The target was a polymerase nucleotidyl transferase domain-containing protein from Pseudomonadota. The site chosen for a nanobody ran along a helix and onto the neighboring strand and loops.

Target sequence: MYKGWPMIDLREKDRKAICALAASIFPKGAEIWAYGSRVKGTNHDTSDLDLVVRFPEQQSRAEGFSQLADFIEALRDSNIPIIVQVMAWHGIPEHFKTNIQSCYQVLWPVGSDDHG

Starting nanobody: EVQLLESGGGLVQPGGSLRLSCAASGFNVGDYLMSWVRQAPGKGPEWVSGIDPDEGSTYYARSVKGRFTISRDNSKNTLYLQMNSLRAEDTAVYYCARDGEDDESYTLDDLMKYRGQGTLVTVSS

Predicted structure:
């Protein structure tokens, strides 16, 4: 059972598009977490979708940045009608990480690490 | 003092080529993640290419892969970007950038902490 479906207020069409892009760009072991208003349920229809990408530990920094840049470019060029804000987990302040960890959902991969 | 000076930009027709150079001082280019970042008029900055400090593995944005080649010459402390098969959408100011304080950040602000003044590339008929 996927954790977070439908716990992110996001059109199924847009969720599928984001996940398809992620699968084509990011390596095995990477995750995308959604946080912010669309996860907390305080959003409106035009609210940004807030994402953070978590790379596997063995990811070279240059390769990870290339993948992140490709993902952001692909989202900008897509038909997704809302702003998708993307950050990398590994570059954000510790207190911001704590805030995200208090209320997030794994958007990708589908079938999240809740499975044992 | 860290300094970066980009050169080699200019006006070129579609399908043409340019080679950008970046003279570095105050550090060794082989010791840091080095990148090219571009900014088209009225748009935000866009990461183009990077080269790792160790073996010098190279990485490219999808929009330039196969057309652009990043390289460095550690003996001249210089970073290069060979740009082939240029298109109108490659028109931008190109910046040479050195990674910040060795942190693991993936933000363009940190990646561009040290950058030069940029060199303008205009691709137009």
């Amino acid at each position: 059972m996927y954790k977070g479906w439908p716990m992110i207020d996001l059109r199924e069409k847009d969720r599928k598009a984001i996940c398809a892009l992620a699968a084509s760009i990011f390596p095995k072991g990477a995750e995308i977490w959604a946080y912010g208003s669309r996860v907390k349920g305080t959003n409106h229809d035009t609210s940004d979708l807030d994402l953070v990408v978590r790379f596997p530990e063995q990811q070279s920094r240059a390769e990870g940045f290339s993948q992140l840049a490709d993902f952001i470019e692909a989202l900008r060029d897509s038909n997704i009608p809302i702003i998708v804000q993307v950050m990398a987990w590994h570059g954000i302040p510790e207190h911001f990480k704590t805030n995200i960890q208090s209320c997030y959902q794994v958007l990708w991969p589908v079938g999240s690490d809740d499975h044992g | 003092e860290v300094q970066l000076l980009e050169s080699g930009g200019g006006l070129v027709q579609p399908g043409g080529s340019l080679r950008l150079s970046c003279a570095a001082s105050g550090f060794n280019v082989g010791d840091y993640l080095m990148s090219w970042v571009r900014q088209a008029p009225g748009k935000g900055p866009e990461w183009v290419s990077g080269i790792d400090p160790d073996e010098g593995s190279t990485y490219y944005a999808r929009s330039v892969k196969g057309r652009f080649t990043i390289s460095r010459d550690n003996s001249k402390n210089t970073l290069y970007l060979q740009m082939n098969s240029l298109r109108a959408e490659d028109t931008a100011v190109y910046y040479c950038a050195r990674d910040g304080e060795d942190d693991e950040s993936y933000t363009l602000d940190d990646l561009m902490k040290y950058r030069g003044q940029g060199t303008l590339v205009t691709v137009s008929s």

Residues are numbered sequentially along each chain, not by an antibody scheme. All structures and binding effects here were computed, and none was tested experimentally.

At the start, Y106 in the nanobody's CDR3 nestled among target F55, R61, G64, F65, A88 and H90, while binder D99 formed a salt bridge with target R61. Binder L33, W47, Y59 and L111 covered the helix between target R61 and A69.

The first mutant combined T58P in CDR2 with D99E, D103S and E104K in CDR3, and predicted binding improved. The longer E99 kept the salt bridge to target R61, and S103 made a backbone hydrogen bond to that arginine, which D103 had only grazed. P58 and K104 made little or no contact. Elsewhere, binder D52 and Y59 gained hydrogen bonds to the target's A62 backbone and E63, respectively, Y106 reached target L68, and binder E46 no longer sat near the like charge of target E73. All four mutations entered the running best, with none individually creditable.

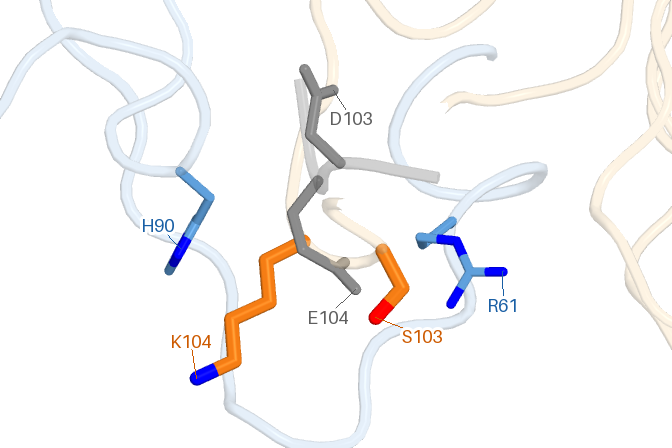
E104K and D103S beside target R61 and H90, with old side chains gray, new ones orange and target residues blue. Dashes in these pictures mark polar contacts in a single prediction; the discussion ignores those that don't recur across predictions.

With L33H, Y59W, Y106V and L111I, the next mutant ranked far lower and could not be placed reliably on the target. Valine lacks the ring that Y106 had spread across its pocket, a plausible cause, although the other mutations also altered residues lying against the helix.

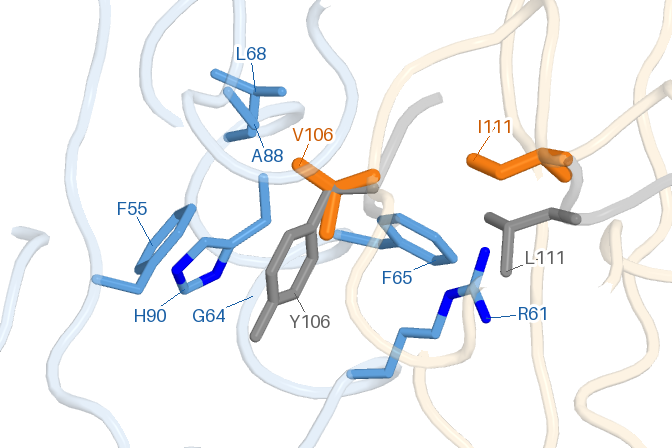
Y106V and L111I with target residues including F55, F65 and H90.

M112L, alone in CDR3, made the modelled interaction stronger and was carried forward. Neither methionine nor leucine touched the target consistently, so the contacts did not explain the gain. Leucine may have helped settle the base of the loop.

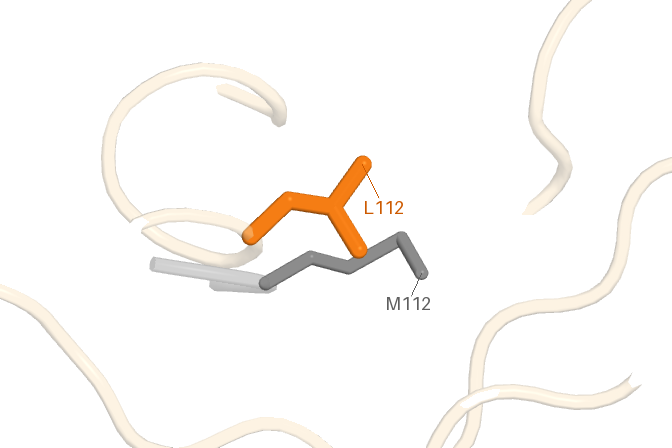
M112L, with no target residue near enough to draw.

After L33E, D52W, Y59H and L111R, predicted binding was greatly reduced, and no dependable pose emerged. Both leucines had rested on target F65, whose hydrophobic ring probably made a poor partner for the new charges. Bulky tryptophan also replaced the aspartate that had hydrogen-bonded to target S60 and the A62 backbone.

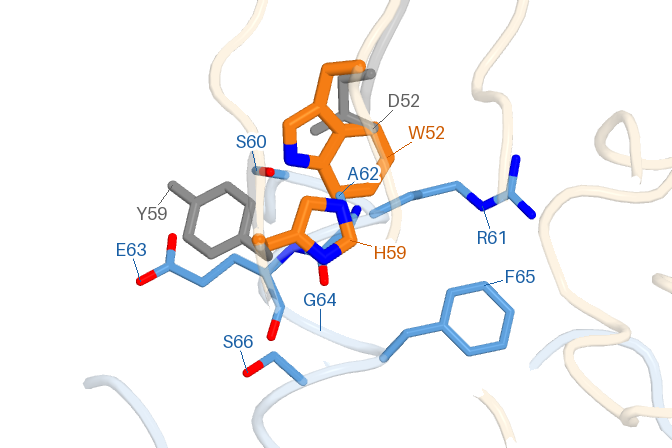
D52W and Y59H laid onto the earlier design's pose, along target S60 to S66.

D31N in CDR1, together with D102G and D109E in CDR3, ranked lower than the running best. Of the original residues, only D102 had even brushed the target, at R61 and G91, and glycine gave that up. The cost may have been indirect: binder D52 and T107 stopped packing against target A62 and G91, respectively, and binder K65 lost a salt bridge to target D70.

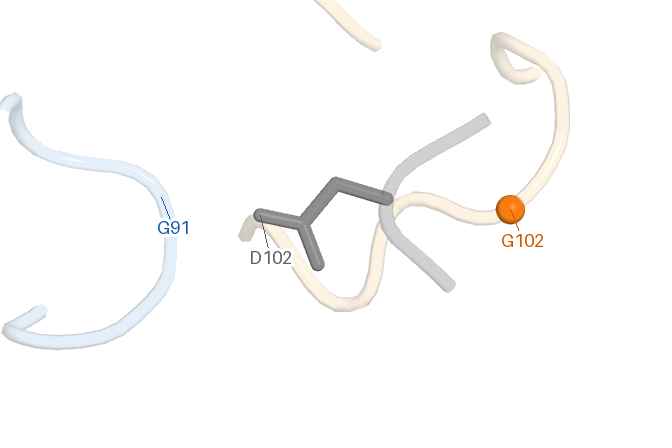
D102G near target G91.

D102G appeared again with N28T and G100P, and this combination ranked higher, becoming the running best. None of the new residues held a steady contact, though proline may have usefully stiffened CDR3. The same binder K65 and T107 contacts disappeared, suggesting that neither those losses nor D102G alone explained the previous decline.

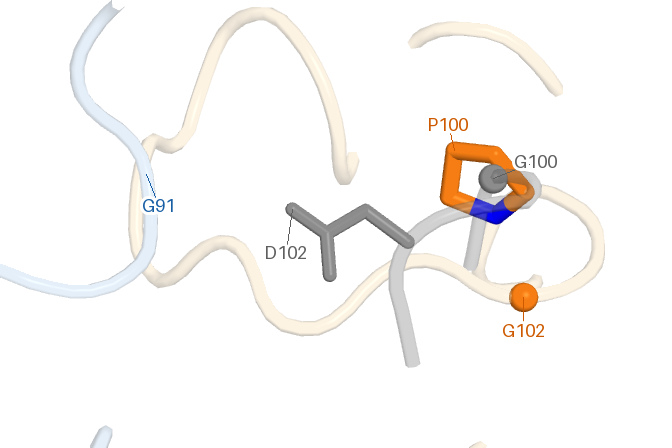
D102G and G100P with target G91.

Adding D54K in CDR2 and E101D and T107S in CDR3 improved predicted binding, and all three were kept. Positions 54 and 101 had no lasting target contact before or after, and serine shed threonine's faint touch on target F65 and G91. The contacts offered no clear reason for the gain.

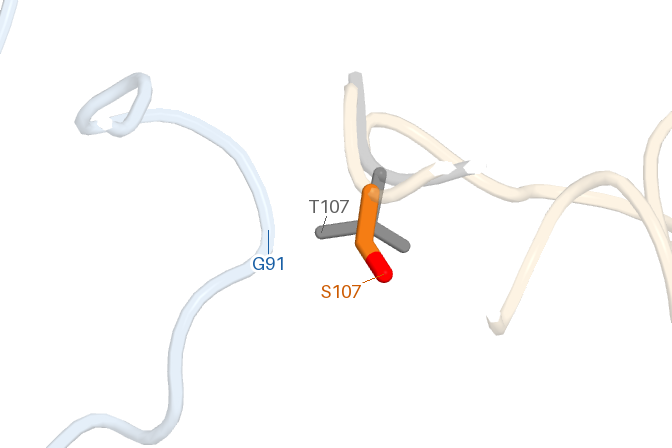
T107S near target G91.

A mutant carrying D52E, P100G, S103D and K104D had a much weaker modelled interaction, with no trustworthy placement. Binder S103 had made a backbone hydrogen bond to target R61, and K104 had leaned on target H90. Putting acids at both positions while removing the proline may have unsettled CDR3, but the lengthened acid at 52 could also have contributed.

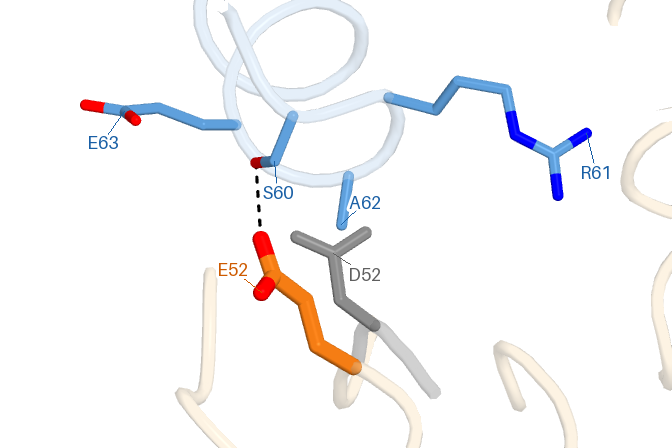
D52E beside target S60, R61, A62 and E63.

L33R, S103K, S105R and Y106A together ranked far lower. The pose was too uncertain to read new contacts, but the chemistry suggested two problems. Alanine would leave the tyrosine's pocket mostly empty, and three new positive charges would gather near the positive target R61.

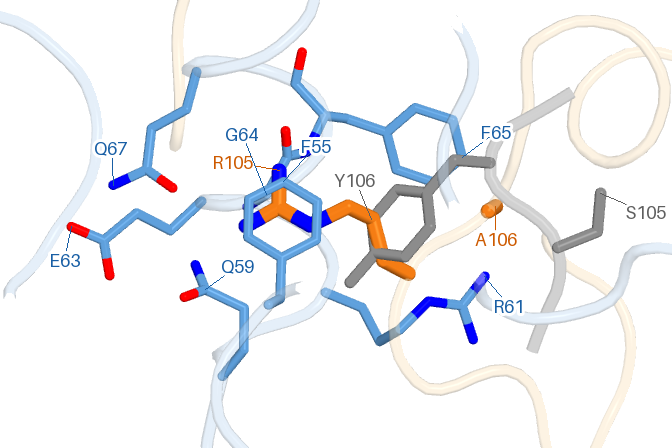
Y106A and S105R laid onto the earlier design's pose, near target F55, R61 and F65.

Next came D52N, S105D and Y106L, which sharply reduced predicted binding and left the pose unresolved. Leucine is hydrophobic but lacks tyrosine's flat ring and reach. Asparagine keeps aspartate's size without its charge, which may have mattered for hydrogen bonding to the target backbone at R61 and A62.

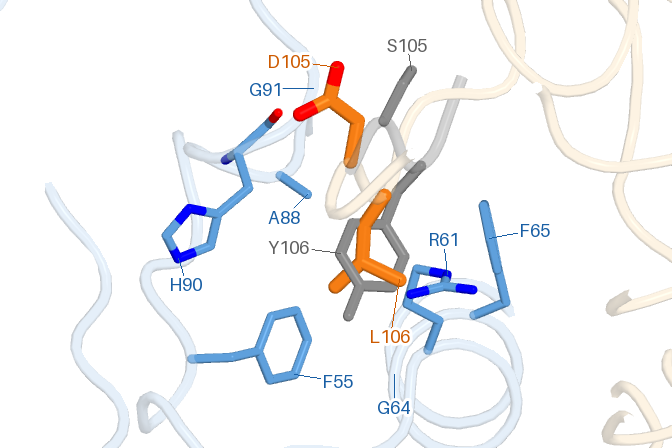
Y106L and S105D with target residues including R61, F65 and H90.

When L33D, Y59Q, S105Q and Y106E were introduced, the modelled interaction became far weaker, again without a credible pose. Binder L33 and Y106 had both covered target F65, and Y59 had lain over target A62 and E63. Charged and polar replacements are costly to bury, which probably counted against them here.

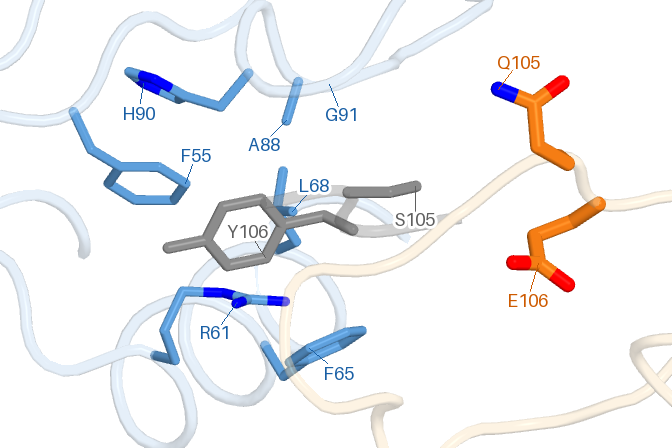
Y106E and S105Q laid onto the earlier design's pose, near target F55, F65, L68 and A88.

The hydrophobic set L33F, S57V, Y59V and L108I ranked far below the running best. F33 still covered target A62 and F65, but V59 traded target E63 for S66, V57 lost a light touch on target A62, and I108 lost leucine's packing against target F65. Binder D52 also lost its hydrogen bond to the target's A62 backbone, while binder W47 gained contact with target A69. Shape seemed to matter as well as hydrophobicity.

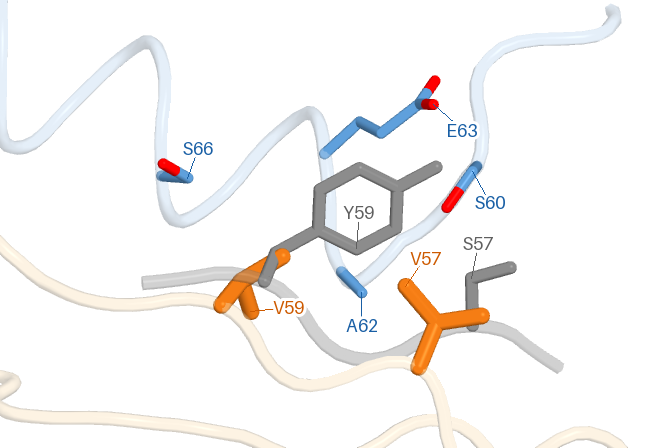
Y59V and S57V beside target S60, A62, E63 and S66.

With S57K, S103H, Y106I and L111V, predicted binding fell steeply and the nanobody's position was uncertain. Isoleucine removed the ring at 106, and valine shortened another side chain that had met target F65. Every replacement of Y106 had now accompanied a large drop, though always alongside other mutations.

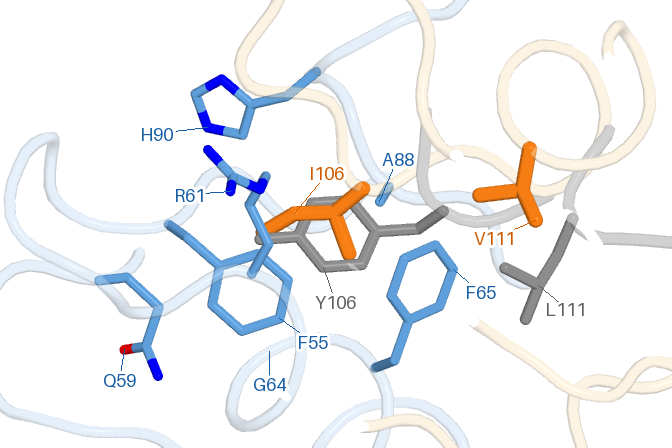
Y106I and L111V with target residues including F55, F65 and A88.

G30R, D52E and E55D weakened the modelled interaction. Glutamate preserved the hydrogen bonds to target S60 and the R61 and A62 backbone, and added packing against S60, while positions 30 and 55 remained without steady contacts. Binder L33, however, lost contact with target F65. Perhaps accommodating the longer acid shifted the nearby packing.

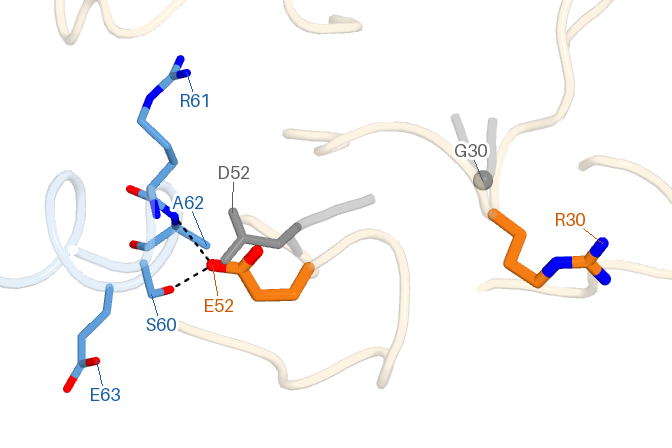
D52E and G30R with target S60 to E63.

Combining D52G, S57D and L111F gave a mutant that ranked much lower. Glycine lost all of aspartate's hydrogen bonds at the start of the helix and merely skimmed target A62. D57 stayed peripheral and F111 still met target F65, making D52G the likeliest cause, although binder R62 also lost its salt bridge to target E73.

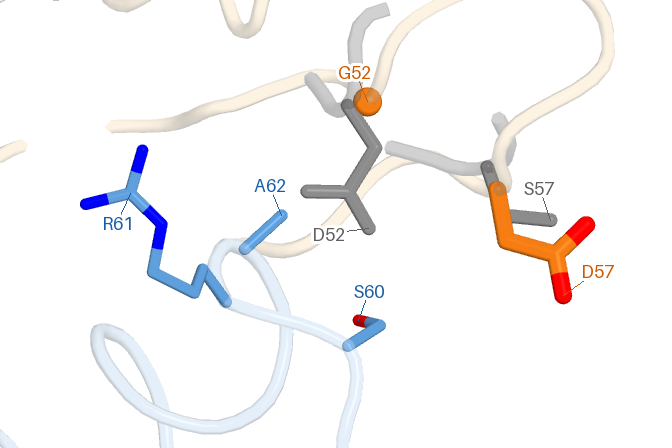
D52G and S57D beside target S60, R61 and A62.

For D52I, Y59N and S105W, predicted binding was greatly reduced, and no reliable complex resulted. Isoleucine cannot make aspartate's side-chain hydrogen bonds, and asparagine offers less surface than tyrosine to target A62 and E63. Tryptophan may also have crowded the spot where binder S105 made its backbone hydrogen bond to target R61.

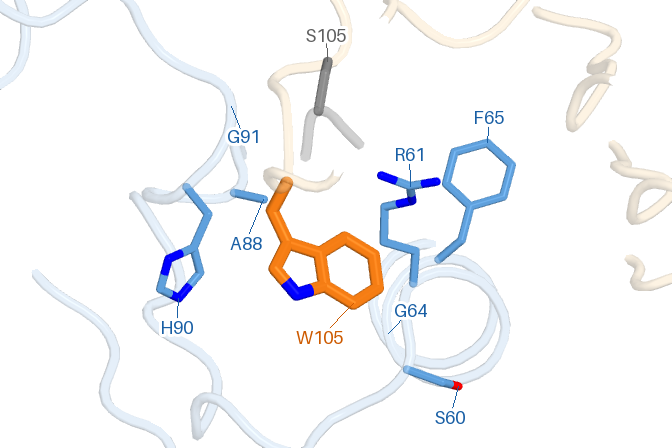
S105W with target residues including R61, F65 and H90.

The best design overall was the seventh mutant, which had accumulated N28T, D54K, T58P, D99E, G100P, E101D, D102G, D103S, E104K, T107S and M112L. It ranked far higher than the start, and its interface was predicted with moderate confidence.

Final nanobody: EVQLLESGGGLVQPGGSLRLSCAASGFTVGDYLMSWVRQAPGKGPEWVSGIDPKEGSPYYARSVKGRFTISRDNSKNTLYLQMNSLRAEDTAVYYCAREPDGSKSYSLDDLLKYRGQGTLVTVSS

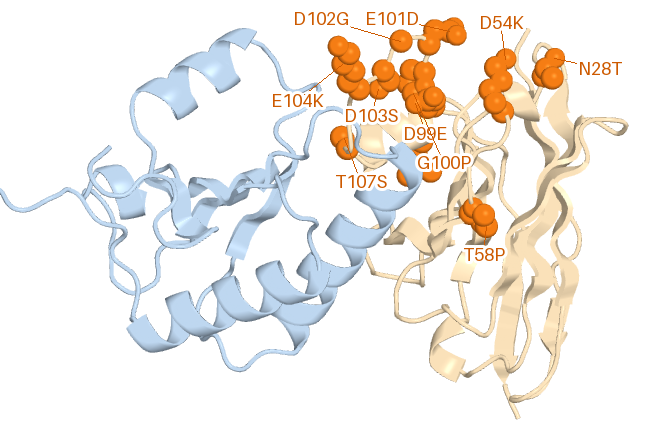
The final complex, with the target pale blue, the binder pale orange and side chains that differ from the start as orange spheres.

Against this target, the predictions favored a tyrosine at binder position 106 to fill the pocket, with leucines at 33, 108 and 111 and framework W47 around target F65. They favored a short acid at binder 52 to hydrogen-bond at the start of the helix, and a tyrosine at 59 over target A62 and E63. Target R61 was best met by an acid at binder 99 and serines at 103 and 105 making backbone hydrogen bonds. At the edges, binder Y60 engaged target S66, binder R62 engaged target D70 and E73, and binder K104 rested on target H90.

The predictions disfavored mutants that removed the ring at 106, put charges around target F65, reshaped the packing side chains or replaced binder D52. Because these changes came in groups, each individual preference remained an inference. The predicted gains came from preserving that core and adjusting the residues around it, mostly in CDR3.